The target is DinB, a bacterial damage-inducible protein. The site centres on an exposed, largely hydrophobic strand, and the binder is a nanobody. All structures and changes in binding here are computed, not measured.

Target sequence: MSDPAIPLEEFDQEMDSTRRLLERVPSEKGPWKPHEKSFPLGHLAQLVSWMPGWIASTLRETELDFEKTDVEYSFEPTETLLEIMEKGARESRRALQEVTGQELDVEWTLRSGDFVMYSAPRRVAARGHLNHLIHHRGQLTVYLRLLDVPLPPIYGPTADER

Starting nanobody: EVQLVESGGGLVQPGGSLRLSCAASGRWDDFNIFGWFRQAPGKGRELVASINMRRDSTYYPDSVEGRFTISRDNAKRMVYLQMNSLRAEDTAVYYCAALQLVFGSSIEKYWGQGTQVTVSS

A model of the two together, with the target as the first chain:
């Protein structure tokens, strides 16, 4: 039996931290950007809300094809973003519990039509999704700071909370 | 403007080798993935190799795995396809292609004009 892609304790801890941050997002300020070349707040928060569910998709499907996906950013209320995040987290937690070592060795492919962009074992791809969530979640903390929103602790205290 | 120019095609006997080259002019640093595609007469175009420029990882379908190798030379802005142990079914027009992920927009794909590879006794 291979080691799990993401230990459940780690997954639960990261989802709890993500939830605590998302609930602070002032969704009425969705269009705000820190720079002309940056994501609007609402789009970055929405991306963060989607990413927990990508782990389940990777463990249950063998590919993602951008030409078969019609996902567009929108400005959603914070409660909607939390619902999306929670649903994805529940689905991914279940997939992590159920997946076998053999299933984790299955090749997962990112493509745009017939153009393969990336291919790796599911265990590598699923870990990559968690890493990407953590990266964008870090960006979100800076957005919230610039908007004078108090930050929750993530891996340690902030100036707002110990 | 992006231009991808293939070379190195030709006639070769079964079991032989060829090396295809793709010269990329313009926006080399903007491309996230390069690939080699082929299209045999009466068939659809198919990917035979790709390289992810940021991850330096490669992909090959089963039909060419172990026989074809994609590589790159950043200094010369070249992508290569080394084709070994060629078979009649490898006969096709081979295309160099590039893919760019455009921030906040879409995926853009660029194609060369193609170079003929013929594997025949």
């Amino acid at each position: 039996m291979s080691d799990p892609a993401i230990p459940l304790e780690e997954f639960d801890q990261e989802m709890d931290s993500t939830r605590r941050l998302l609930e602070r997002v002032p969704s009425e300020k969705g269009p705000w950007k820190p720079h002309e070349k940056s994501f609007p707040l609402g789009h970055l928060a929405q991306l963060v809300s989607w990413m927990p569910g990508w782990i389940a998709s990777t463990l249950r499907e063998t590919e993602l094809d951008f030409e078969k996906t019609d996902v567009e950013y929108s400005f959603e209320p914070t409660e909607t973003l939390l619902e999306i995040m929670e649903k994805g987290a529940r689905e991914s937690r279940r997939a992590l519990q159920e997946v076998t070592g053999q299933e984790l060795d299955v090749e997962w492919t990112l493509r745009s039509g017939d153009f393969v962009m990336y291919s790796a074992p599911r265990r590598v791809a699923a870990r990559g999704h968690l890493n990407h969530l953590i990266h964008h979640r870090g960006q979100l903390t800076v957005y919230l700071r610039l908007l004078d929103v108090p930050l929750p602790p993530i891996y340690g205290p902030t100036a707002d909370e110990r | 403007e992006v231009q991808l120019v293939e070379s190195g095609g030709g006639l070769v006997q079964p079991g032989g080798s060829l090396r295809l080259s793709c010269a990329a002019s313009g926006r080399w640093d903007d491309f996230n993935i390069f690939g080699w595609f082929r299209q045999a007469p009466g068939k659809g175009r198919e990917l035979v190799a790709s390289i992810n420029m940021r991850r330096d990882s490669t992909y090959y379908p089963d039909s060419v795995e172990g026989r074809f190798t994609i590589s790159r030379d950043n200094a010369k802005r070249m992508v290569y396809l080394q084709m070994n142990s060629l078979r009649a079914e490898d006969t096709a027009v081979y295309y160099c292609a590039a893919l760019q992920l455009v921030f906040g927009s879409s995926i853009e794909k660029y194609w060369g004009q193609g170079t003929q590879v013929t594997v025949s006794s």

Numbering runs sequentially along each chain, without an antibody scheme. Initially, the nanobody's framework and binding loops (CDRs) surround target F115, V116, M117 and Y118. Each design builds on the best design so far, and only mutations from designs predicted to beat it are carried forward.

## Y59E

Does Y59E make the nanobody stick better? No, predicted binding is far worse. In CDR2, Y59 rests against target V116. Glutamate still reaches it but sits near target E107, and binder S50 loses its hydrogen bond to the strand. Charge repulsion and the missing ring probably both hurt.

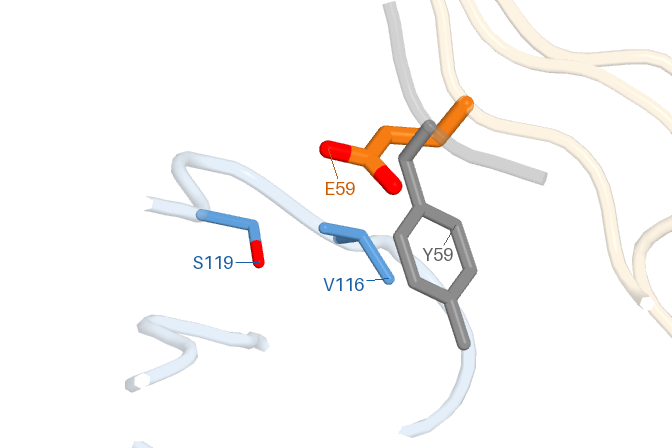
Y59E beside target V116 and S119, with the old side chain gray, the new one orange and target residues blue. Dashes in these pictures mark polar contacts in a single prediction; the text goes by what most predictions agree on, which may be fewer bonds.

## F34I, S50A, R55K and F103Q

Do F34I, S50A, R55K and F103Q improve affinity? No, predicted affinity drops sharply. Binder Q103 gains a hydrogen bond to target K37's backbone, but CDR2 loses its bonds to the backbone of target V116 and M117, along with position 55's contact with target Y118. That loosened grip may explain the drop, though no mutation is isolated.

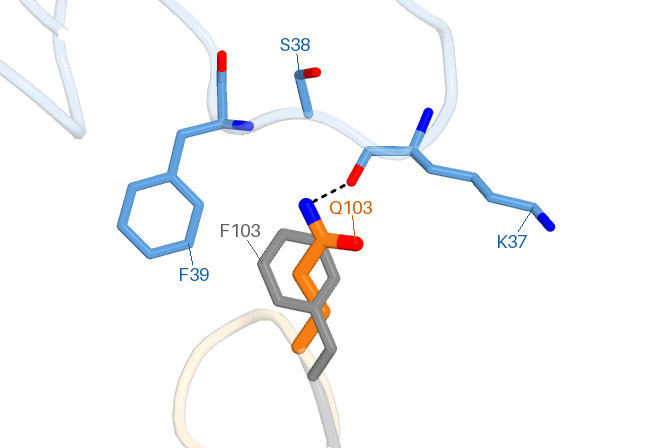
F103Q beside target K37, S38 and F39.

## L99I

Were the binder to carry L99I, how would it fare? Likely on par with the starting design. Either side chain at this CDR3 position lies against target F115 and M117, suggesting that the patch tolerates both hydrophobic shapes.

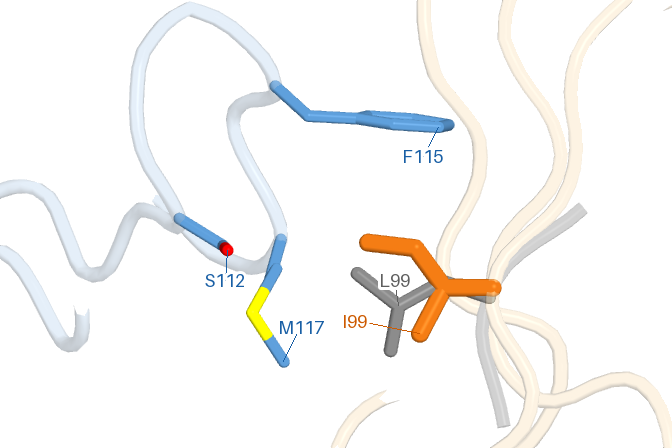
L99I beside target S112, F115 and M117.

## G35R, Y59N, L99T and F103I

What do G35R, Y59N, L99T and F103I do to binding? They are predicted to impair it severely. The nanobody cannot be placed reliably, so its new contacts are unknown. Arginine may crowd target F115, while asparagine and threonine offer the strand less hydrophobic surface.

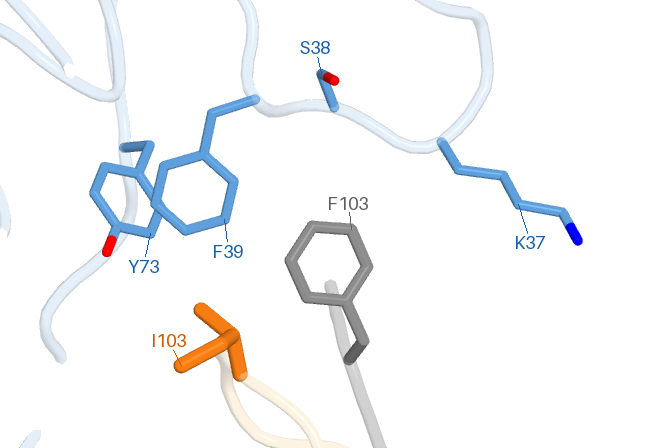
F103I laid onto the earlier design's pose, beside target K37, S38, F39 and Y73.

## F34L, S57R, Y59L and L99W

How would F34L, S57R, Y59L and L99W change the interaction? They would likely weaken it greatly. Binder Y59 and L99 previously covered target F115 through M117, and tryptophan may be too bulky there. With no dependable arrangement for the new complex, that remains a guess.

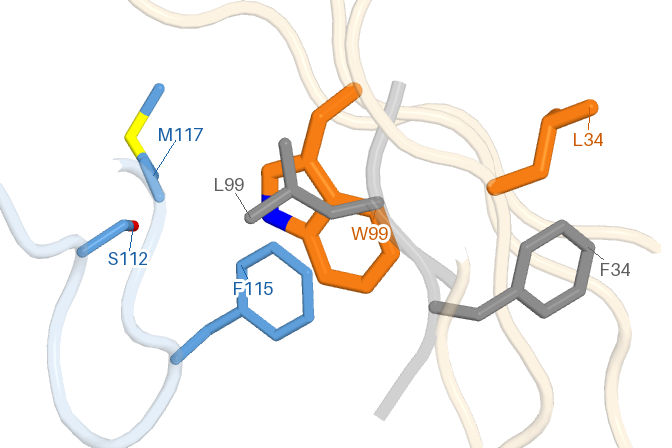
L99W and F34L with target S112, F115 and M117.

## I33V

Does I33V make the nanobody stick better? Yes, predicted binding improves, making this the best design so far. In CDR1, valine touches target F115 and M117 just as isoleucine did. The smaller side chain may fit more comfortably, but the contacts alone don't explain the gain.

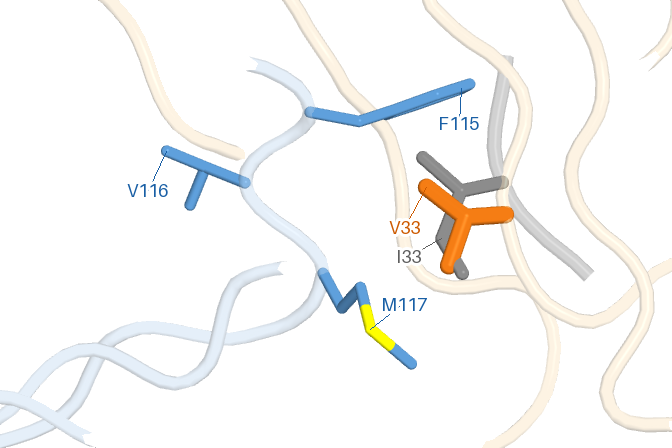
I33V beside target F115, V116 and M117.

## R55L, D56N, L99I and F103G

Do R55L, D56N, L99I and F103G raise affinity? No, predicted affinity is about steady. Binder L55 keeps arginine's contact with target Y118 without its hydrogen bond, and G103 gives up target S38 and F39. New contacts, from binder L47 to target F115 and binder S57 to target Y118, may compensate.

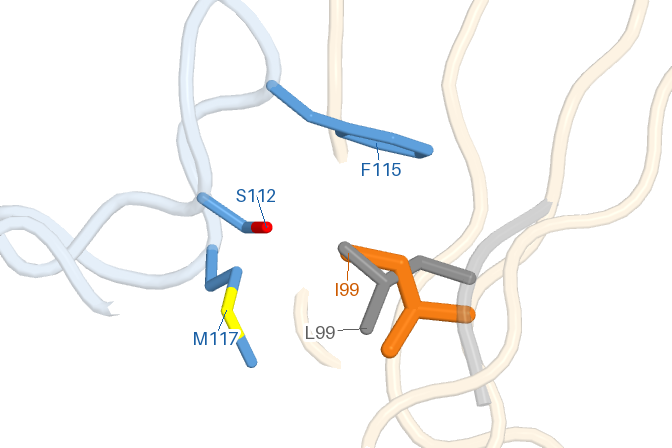
L99I with target S112, F115 and M117.

## L99I alongside V33

How would L99I alone fare now that the binder carries V33? Likely level with the best design so far. Isoleucine again covers target F115 and M117. Elsewhere, binder Y59 picks up target S119 while binder I107 and K109 shed some packing, with little apparent net effect.

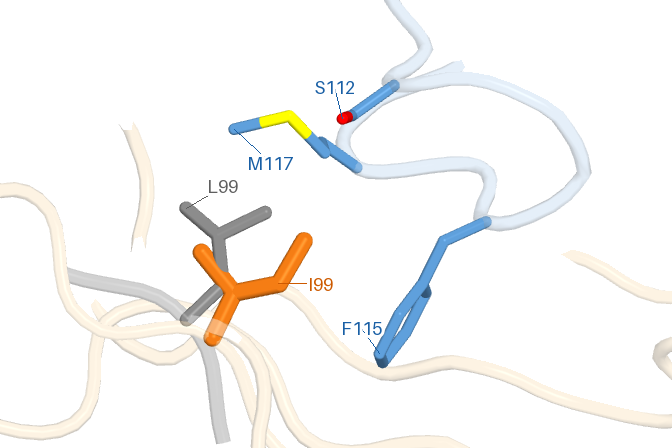
L99I near target S112, F115 and M117.

## L99I, L101I, F103G and S105I

What is the outcome of combining L99I, L101I, F103G and S105I? Predicted binding improves, and all four CDR3 mutations carry forward. Binder S105 only grazed the target, whereas isoleucine nestles against target W50, V71, E72 and Y73. Binder G103 trades phenylalanine's contacts for a backbone hydrogen bond to target Y73, while I99 and I101 maintain the binder's hold on the strand. The added hydrophobic contact plausibly helps, but the credit belongs to the group.

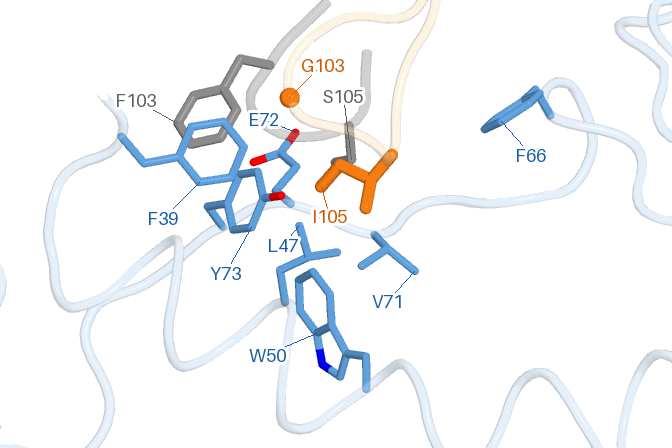
S105I and F103G, with the old binder laid onto the new pose, near target F39, W50, V71, E72 and Y73.

## G103L

How would G103L alter the interaction? It is expected to weaken it. Leucine keeps the backbone bond to target Y73 and adds contact with F39, but binder I105 loses target E72 and binder I107 loses target S112. In this version of the loop, glycine may help its neighbours settle.

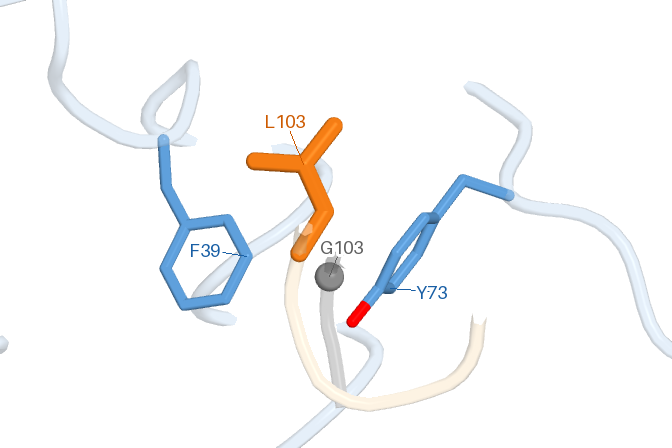
G103L beside target F39 and Y73.

## S50Y

Does S50Y tighten the nanobody's hold? No, modelled binding is far worse. The small CDR2 serine formed a hydrogen bond to target V116's backbone. A tyrosine ring probably cannot fit so close to the strand, although the new complex is too uncertain to confirm this.

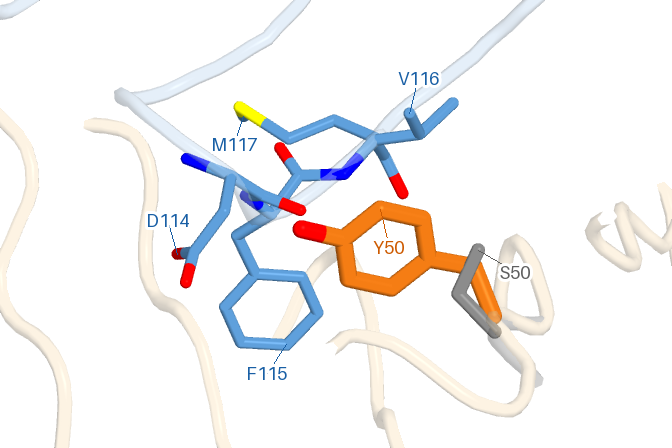
S50Y laid onto the earlier design's pose, beside target D114, F115, V116 and M117.

## A97L

Does A97L improve affinity? No, computed affinity falls. At the base of CDR3, both alanine and leucine meet target F115, which binder S50 now touches too. No lost contact explains the decline, but leucine may overfill the space around the ring.

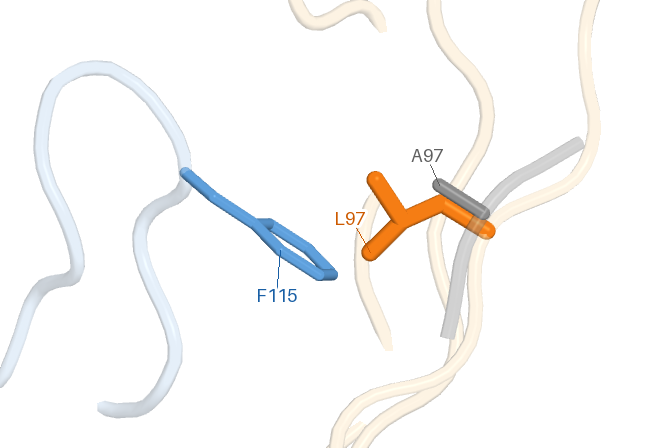
A97L beside target F115.

## S57R, I99Y, G104S and I107T

With S57R, I99Y, G104S and I107T, how would the binder fare? Likely far worse than the best design so far. Yet binder R57 gains a hydrogen bond to target S119's backbone, binder T107 gains one to target S112, and binder S104 reaches target L47. These contacts don't explain the fall. Perhaps replacing two isoleucines with more polar residues, one of them bulky, suits target F115 and M117 poorly.

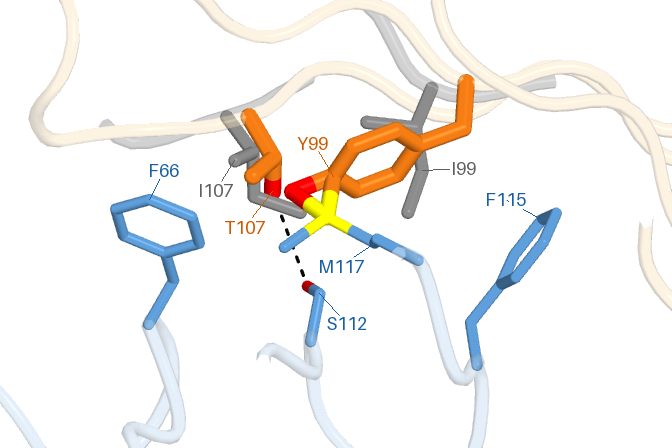
I99Y and I107T beside target F66, S112, F115 and M117.

## G35A, Y59H, A97Y and G103Y

What happens to binding with G35A, Y59H, A97Y and G103Y? It is predicted to suffer badly, and no trustworthy placement emerges. Binder G35 and A97 sat near target F115, so enlarging them may crowd it. The other mutations could also disturb contacts with target V116 and Y73.

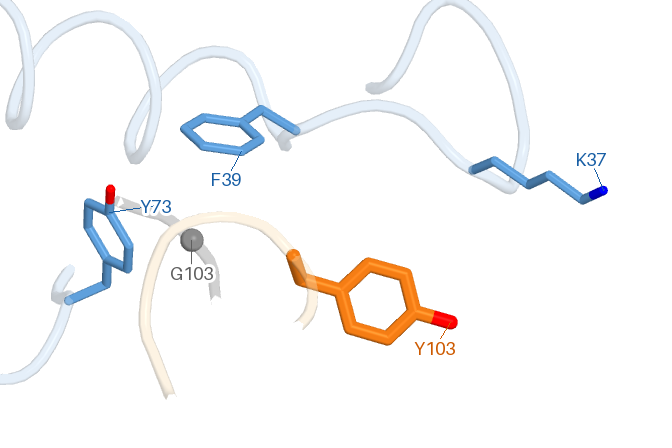
G103Y laid onto the earlier design's pose, beside target K37, F39 and Y73.

## R55Y

How would R55Y affect the interaction? It would likely change little. In CDR2, tyrosine still leans on target Y118 but lacks arginine's hydrogen bond, suggesting that this bond is dispensable.

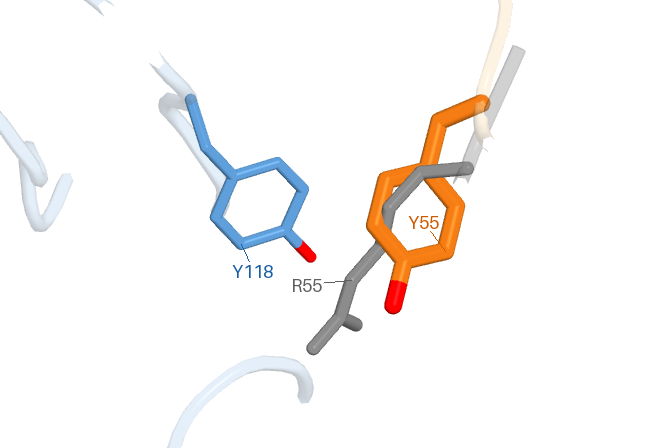
R55Y beside target Y118.

## G104E

Does G104E make the nanobody stick better? Yes, predicted binding improves, and the mutation is kept. This CDR3 glycine only brushed target W54, while glutamate lies against target F39, L47 and H136. No salt bridge appears for it, so the benefit may come from its reach more than its charge.

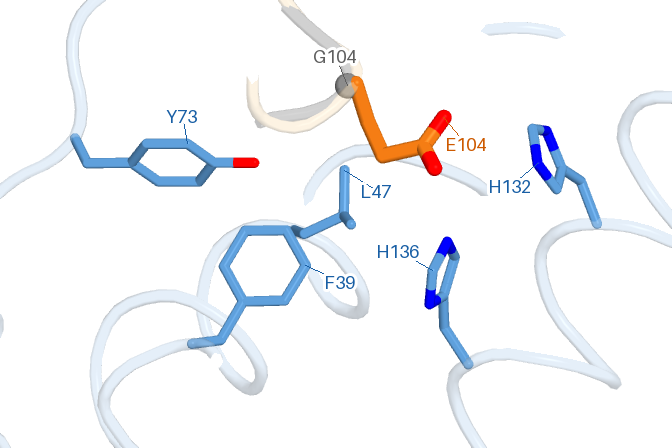
G104E beside target F39, L47, Y73, H132 and H136.

## What DinB wants from a binder

The best design overall carries I33V, L99I, L101I, F103G, G104E and S105I. It is predicted to bind far better than the starting nanobody, with a confidently modelled interface.

Its sequence: EVQLVESGGGLVQPGGSLRLSCAASGRWDDFNVFGWFRQAPGKGRELVASINMRRDSTYYPDSVEGRFTISRDNAKRMVYLQMNSLRAEDTAVYYCAAIQIVGEISIEKYWGQGTQVTVSS

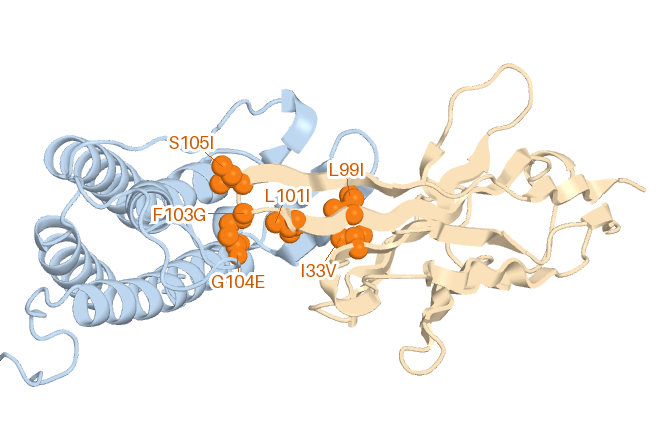
The final complex, with the target pale blue, the binder pale orange and side chains that differ from the start as orange spheres.

The predictions favor a snug hydrophobic cover over target F115 and M117, supplied by binder V33, F37, L47, A97, I99 and I101. Alongside it, the binder's small polar S50 and N52 hydrogen-bond to the strand's backbone, and its aromatic Y59 covers target V116. Binder K109 forms a salt bridge with target E67, while position 55 accepts different side chains that reach target Y118.

Beyond the strand, they favor a CDR3 with flexible glycine at 103, glutamate at 104 reaching target F39, L47 and H136, and isoleucines at 105 and 107 against target W50, Y73 and F66.

They disfavor bulk at binder positions 50 and 97, negative charge at 59, and leucine at 103 in the remodelled loop. Extra contacts alone are a poor guide, since several designs gain them and are still predicted to bind worse.